Biochemist: The target is the molybdopterin synthase sulfur carrier subunit from unclassified Desulfobacteraceae.

Target sequence: MDKASKVETTFYGLLKRVFQEEKKQVDLSKALNIRTLLLGLCNSRERHDRIFDEYGNVRQNISIFINGRNILFLKGLETELNAGDSVAIFPPMAGG

Starting minibinder: MRSKEELRRMFNKFKKFLDQLSSLLSPEVRDRIRSRLEFAEEEDDPEEGISVLQELAQHVDFNSSQADEFIKILDEFLDYVDEEEQ

Co-folded model of the target and the binder:
């Protein structure tokens, strides 16, 4: 059940270099919602610092979409993941 | 080196996209976003363009075709800015 049990994550802008991938398949056994997906993806200090602030919160200017919908209109970071979901992550640019 | 003409085409796509969404926004929000967009375009400021796109996304729950268009436009702006940083 390789693809049926996975979520596709697409990285945009500078995140393509930070994560060294444009698209990554993530096993659902390792990610239950958007928060756990992000924590699993950020396995280095550089990746962590690009996504999370110094308080451990996701940076306010990061935009995350699941199946084309902004998670702000769902349950935010607690939005659950399902097999075949497509997640898009955009870097923070407004603070620049 | 990215061209000013390319940036202007990107802003034109954004303006057309905003026009398509105008009925989904309150007049106050629509006018504010339009004003910010026009300022960003006049200043040739793609980072402000990204900020305006992100504000728009906070006010509209896109359907799938709107989301596809939004993502394409935002990706173009992000790639433009990323290329300039090299």
């Amino acid at each position: 059940m390789d693809k049926a049990s996975k979520v596709e994550t697409t990285f945009y802008g500078l995140l393509k270099r930070v994560f060294q991938e444009e698209k990554k398949q993530v096993d659902l056994s390792k990610a239950l919602n958007i928060r756990t997906l992000l924590l699993g993806l950020c396995n280095s200090r550089e990746r962590h610092d690009r996504i999370f602030d110094e308080y451990g919160n996701v940076r306010q200017n990061i935009s995350i979409f699941i199946n084309g919908r902004n998670i702000l209109f769902l349950k935010g970071l607690e939005t659950e993941l399902n097999a075949g979901d497509s997640v898009a992550i955009f870097p923070p640019m407004a603070g620049g | 080196m990215r061209s000013k003409e390319e940036l202007r085409r990107m802003f034109n796509k954004f303006k057309k996209f905003l026009d398509q969404l105008s009925s989904l926004l309150s007049p106050e929000v629509r006018d504010r976003i339009r004003s910010r967009l026009e300022f960003a375009e006049e200043e040739d400021d793609p980072e402000e363009g990204i900020s305006v796109l992100q504000e728009l996304a906070q006010h509209v729950d896109f359907n799938s075709s709107q989301a596809d268009e939004f993502i394409k436009i935002l990706d173009e702006f992000l790639d433009y800015v990323d290329e300039e940083e090299q």

Structural biologist: Every binding outcome here is a prediction drawn from modeled target–binder complexes, so neither structures nor outcomes are measured.

Biochemist: What does I50R do to the binder?

Structural biologist: Predicted binding is essentially unchanged. I50, in the binder's third helix, rests against the target's loop residue M93. Arginine keeps that contact and adds a hydrogen bond to the backbone of target P92, while binder Q54 gains one to target S63. The extra bonds may merely repay the cost of confining a long, charged side chain. The starting design remains the parent sequence.

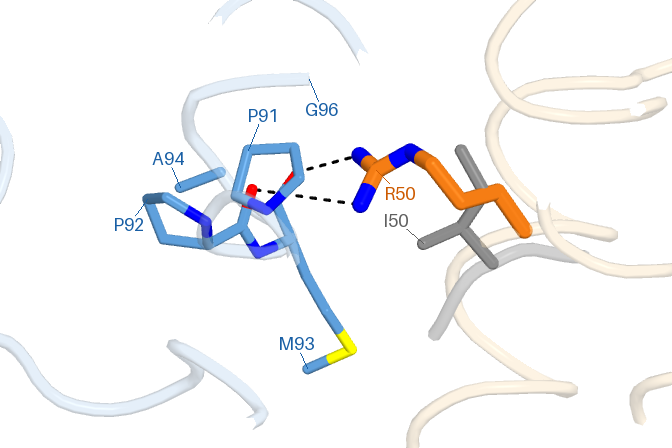
I50R near target P91, P92, M93, A94 and G96, with the old side chain gray, the new one orange and target residues blue. Here and below, any dashes link polar atoms that lie close in one sampled model; the discussion ignores those that don't recur across predictions.

Biochemist: How about V60I+F70I?

Structural biologist: This mutant is expected to bind about as well as the parent sequence, which stays. Binder position 60, in a loop, only grazes target F73 with either side chain. In the binder's fourth helix, F70 leans on the target's strand residue F65, and the smaller isoleucine loses that contact. Binder D75 meanwhile gains a salt bridge to target K16, which might offset the loss.

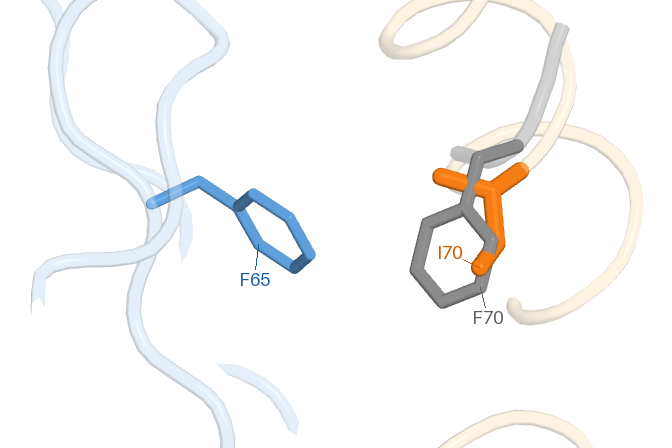
F70I shown with target F65.

Biochemist: And I50L?

Structural biologist: Predicted binding holds steady, so the edit is dropped. Leucine lies against target M93 just as isoleucine does. The two have the same size and similar hydrophobicity, and moving the branch point seems to matter little here.

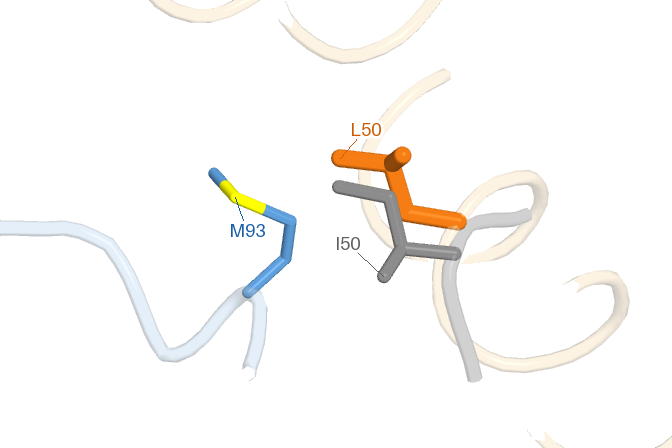
I50L shown with target M93.

Biochemist: What happens with I50G?

Structural biologist: It is predicted to boost binding. Glycine has no side chain and hardly reaches target M93, but binder Q54 gains a hydrogen bond to that residue's backbone. Since isoleucine, leucine and arginine all fare alike, my inference is that removing bulk lets the target loop settle more comfortably against the helix, despite glycine's usual cost to helix stability. This mutant becomes the parent sequence.

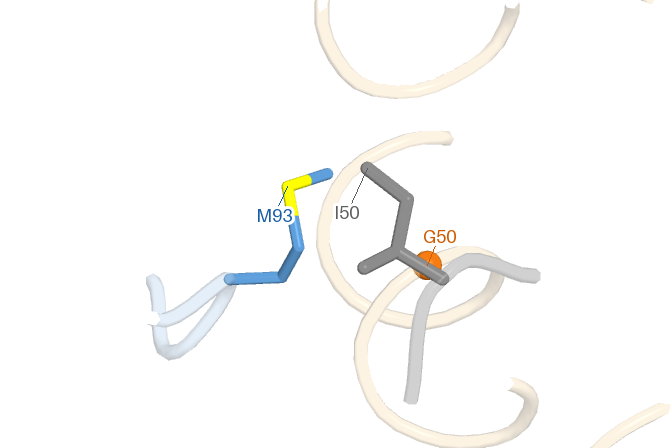
I50G shown with target M93.

Biochemist: What about Q58N+S64R?

Structural biologist: That pair is expected to make a stronger binder. Q58, in the binder's third helix, sits against target L72. Asparagine preserves the contact and adds a hydrogen bond to target N70, perhaps because its shorter side chain places the amide better. Position 64, in the binder's fourth helix, has no consistent target contact as serine or arginine. Binder Q54 loses its contacts with target M93, so the recently gained backbone bond appears dispensable. Neither edit is tested alone, so neither gets sole credit, and both join I50G in the parent sequence.

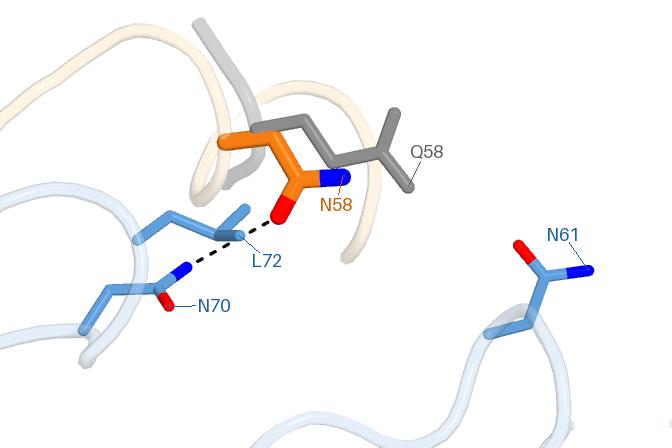
Q58N shown with target N61, N70 and L72.

Biochemist: How does L78K+D82F fare?

Structural biologist: It is predicted to diminish binding sharply. Both positions lie in the binder's fourth helix. L78 nestles among target G13, P91 and M93, whereas lysine retains only M93. D82 forms a salt bridge with target R17, and phenylalanine finds no lasting contact in its place. Binder Q54 regains its bond to the backbone of target M93 but loses the one to target S63. Binder D75 also comes away from target Y12, and binder V81 from target M93.

A charge in a nonpolar patch is a plausible cause, though this mutant cannot separate that from the lost salt bridge. The parent sequence is kept.

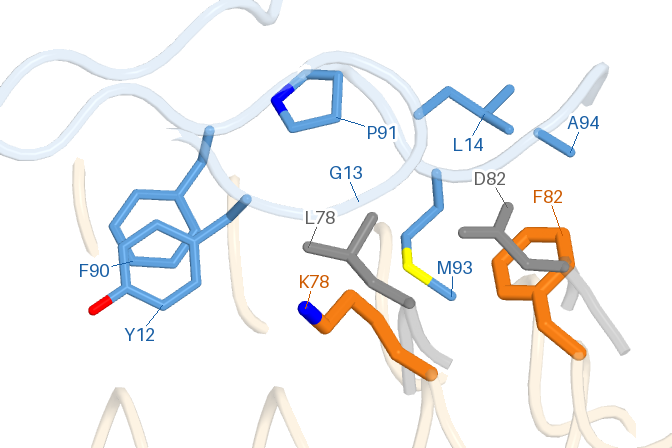
L78K+D82F shown with target Y12, G13, L14, F90, P91, M93 and A94.

Biochemist: What comes of Q54L+A57V?

Structural biologist: Predicted binding is reduced, and both edits are discarded. From the binder's third helix, Q54 hydrogen-bonds to target S63 and to the backbones of target N61 and P91. Leucine's side chain cannot do that and lies against target P92 and M93 instead. Valine at binder position 57 keeps alanine's backbone bond to target N70 and adds contact with target F65. The new nonpolar contacts probably fail to replace the glutamine's polar network, although crowding by valine could also contribute.

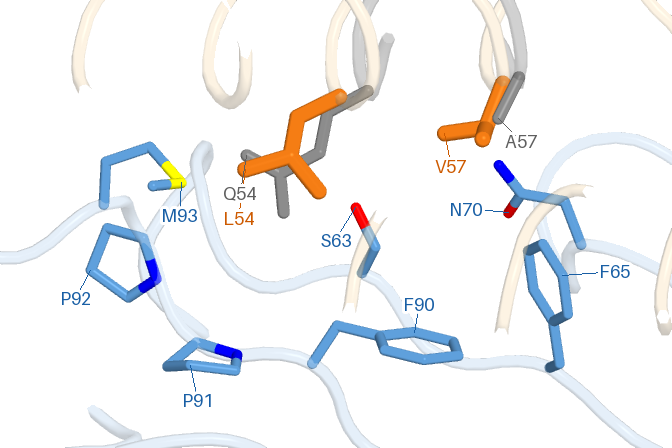
Q54L+A57V shown with target S63, F65, N70, F90, P91, P92 and M93.

Biochemist: And F77N+V81A?

Structural biologist: The mutant is expected to be a weaker binder, so the parent sequence stands. In the binder's fourth helix, V81 contacts target M93, and the shorter alanine loses hold of it. Position 77 only brushes that methionine as phenylalanine or asparagine. Binder Q54 gains contacts with target M93, and binder R64 bonds to the backbone of target N67, apparently without compensating. Less hydrophobic cover for the methionine may explain the result, or the small polar asparagine may unsettle the binder's own packing.

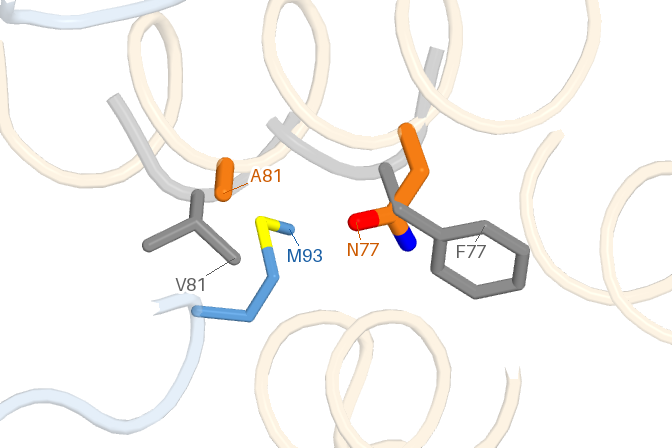
F77N+V81A shown with target M93.

Biochemist: What does D82E do?

Structural biologist: Predicted binding stays about level, and the edit is not kept. Glutamate preserves the charge but loses the salt bridge to target R17, making only glancing contact with target G13, L14 and R17. Binder R64 gains a bond to the backbone of target N67, and binder L78 reaches target F90. The salt bridge looks replaceable, which shifts suspicion toward the lysine in L78K+D82F.

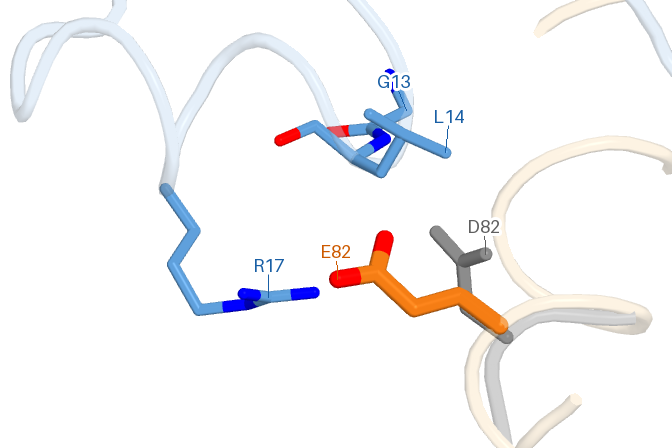
D82E shown with target G13, L14 and R17.

Biochemist: What about N63S in the binder?

Structural biologist: No real change in binding is predicted. This loop position precedes the binder's fourth helix, and neither small polar side chain makes a persistent contact with the target. The parent sequence stays as it is.

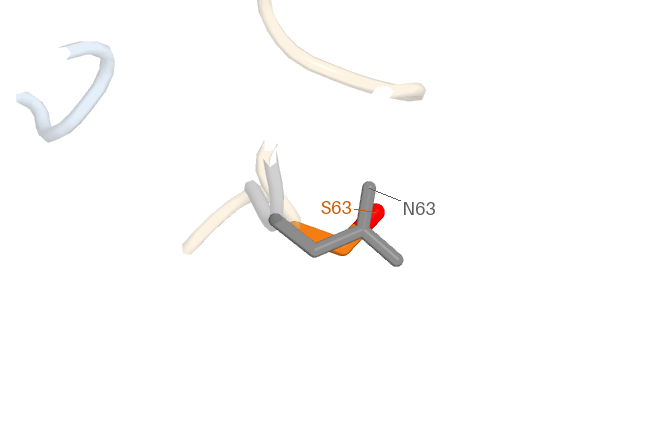
N63S, with no target residue close enough to be drawn.

Biochemist: How does A67S+V81I turn out?

Structural biologist: It is expected to bind much like the parent sequence and is set aside. A67, in the binder's fourth helix, sits against the target's loop residue G68. Serine keeps that contact and adds a hydrogen bond to the glycine's backbone. Isoleucine at binder position 81 has only slight contact with target M93, despite being larger than valine. Binder S51 now meets target M93, and binder L78 meets target Y12. These small gains and losses may cancel.

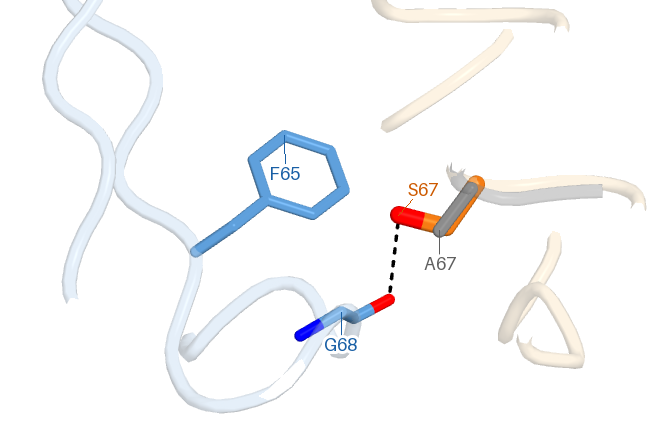
A67S shown with target F65 and G68.

Biochemist: And N63S+I71F?

Structural biologist: Predicted binding is improved. I71, in the binder's fourth helix, contacts target Y12 and F90. Phenylalanine gives up Y12 but spans target F65, A88 and F90, all on strands, where a broad aromatic ring plausibly covers the hydrophobic surface better. New contacts also form between binder A57 and target F65, binder R64 and target N67, and binder L78 and target F90, while binder Q54 loses its bond to target S63.

The binder's new S63 still has no stable target contact. Because N63S alone is neutral in the same background, I71F is the likely source of the gain. Both edits enter the parent sequence.

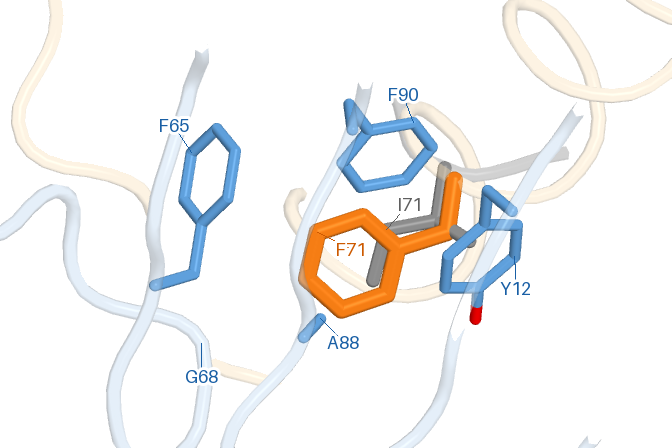
I71F shown with target Y12, F65, G68, A88 and F90.

Biochemist: What happens with L53M+L74A?

Structural biologist: Binding is predicted to stay about the same, so neither edit is retained. In the binder's third helix, L53 has no regular target contact, and methionine just skims target M93. In the fourth, L74 rests on target F90, and alanine contacts both F90 and M93 despite its size. Binder Q54 trades its bond to the backbone of target P91 for one to target S63, plus contacts with target N61 and M93. Binder E47 and V81 lose contact with target A94 and M93, respectively. The interface seems to rearrange around the smaller residue at little net cost.

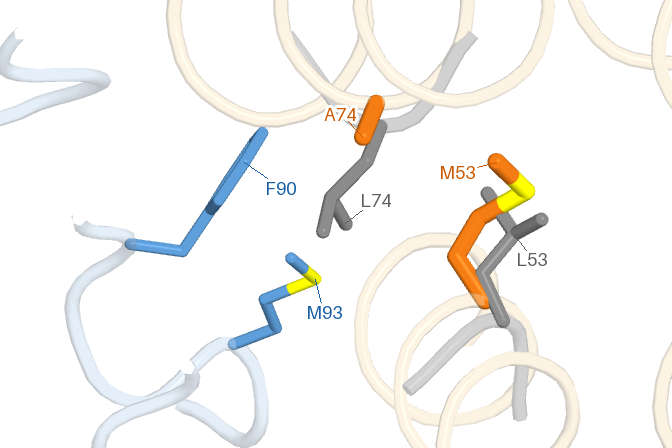
L53M+L74A shown with target F90 and M93.

Biochemist: How about D82L+Q86K?

Structural biologist: Predicted binding is unchanged, as is the parent sequence. Leucine exchanges the salt bridge to target R17 for contact with target G13 and L14, so nonpolar packing can apparently stand in for the charge pair. Position 86, the binder's C-terminus, makes no sustained target contact with either side chain.

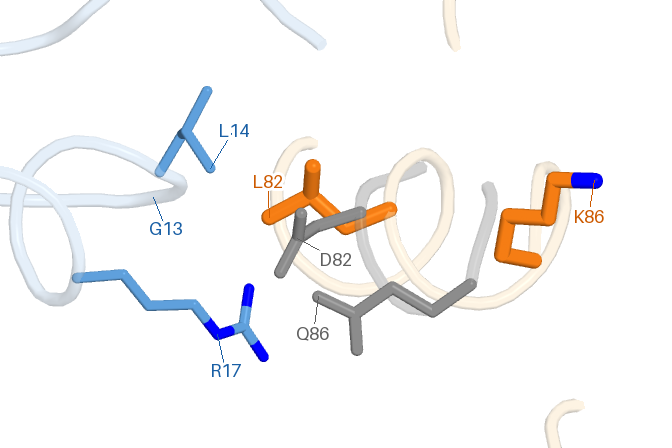
D82L+Q86K shown with target G13, L14 and R17.

Biochemist: What does H59V do?

Structural biologist: It is expected to leave binding about where it is and is not adopted. At the end of the binder's third helix, histidine and valine both only graze target F73, probably too lightly for their different chemistry to matter.

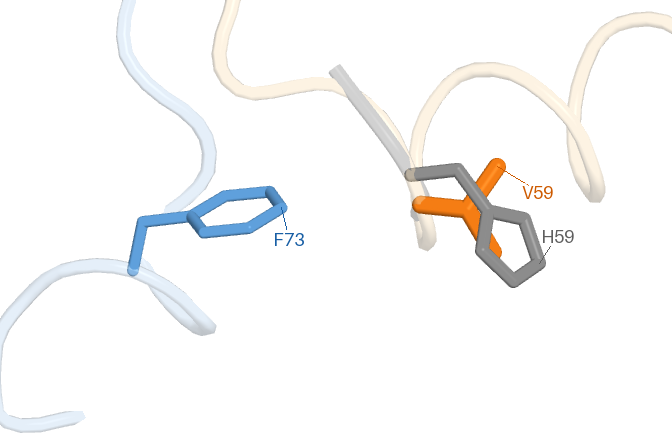
H59V shown with target F73.

Biochemist: And E47Y+V60L?

Structural biologist: Predicted binding is comparable to that of the parent sequence, which is kept. E47, in the binder's third helix, lies against target A94, while tyrosine merely brushes target M93. Leucine at binder position 60 skims target F73, as valine and isoleucine do. Both positions appear peripheral, with little to gain from these larger side chains.

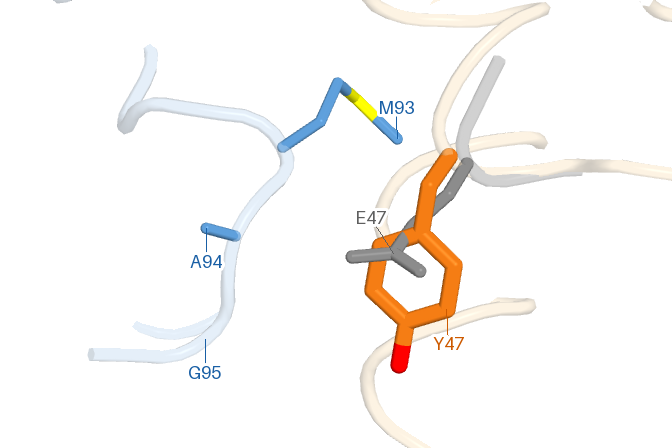
E47Y shown with target M93, A94 and G95.

Biochemist: Which design is best overall?

Structural biologist: The one carrying I50G+Q58N+N63S+S64R+I71F. It is expected to be a much stronger binder than the starting design, and its interface is modeled with confidence.

Final sequence: MRSKEELRRMFNKFKKFLDQLSSLLSPEVRDRIRSRLEFAEEEDDPEEGGSVLQELANHVDFSRSQADEFFKILDEFLDYVDEEEQ

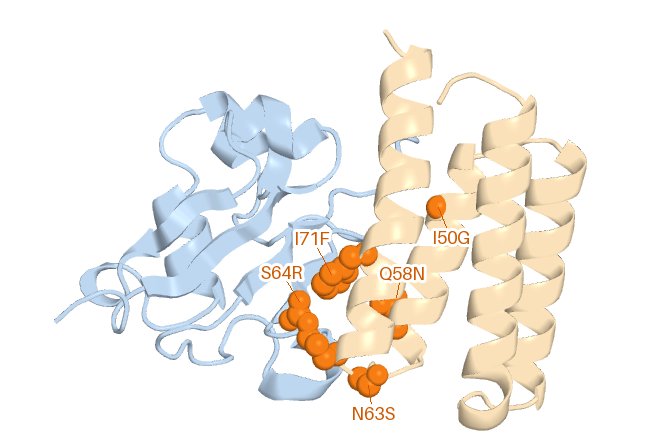
The whole final complex, with the target pale blue, the binder pale orange and side chains that differ from the start as orange spheres.

Biochemist: So what does this target want from a binder?

Structural biologist: The predictions favor hydrophobic cover from the binder's fourth helix, with an aromatic ring at 71 over target F65, A88 and F90, leucine at 78 against target G13, F90, P91 and M93, and a valine-sized group at 81 beside target M93. On the third helix, they favor glycine at 50, a hydrogen-bonding glutamine at 54 and, with R64 alongside, asparagine at 58 reaching target N70.

Binder D61 pairs with target R69 and binder F62 lies against target F65, but neither is varied, so their importance is untested. Binder positions 59, 60 and 63 tolerate the edits tried, and 82 accepts glutamate or leucine.

The predictions argue against bulk at binder position 50. With the caution that the evidence comes from paired edits, they also disfavor a charge at 78 with an aromatic at 82, larger nonpolar replacements at 54 and 57, and trimming the hydrophobic side chains at 77 and 81. An extra hydrogen bond alone does not reliably improve predicted binding.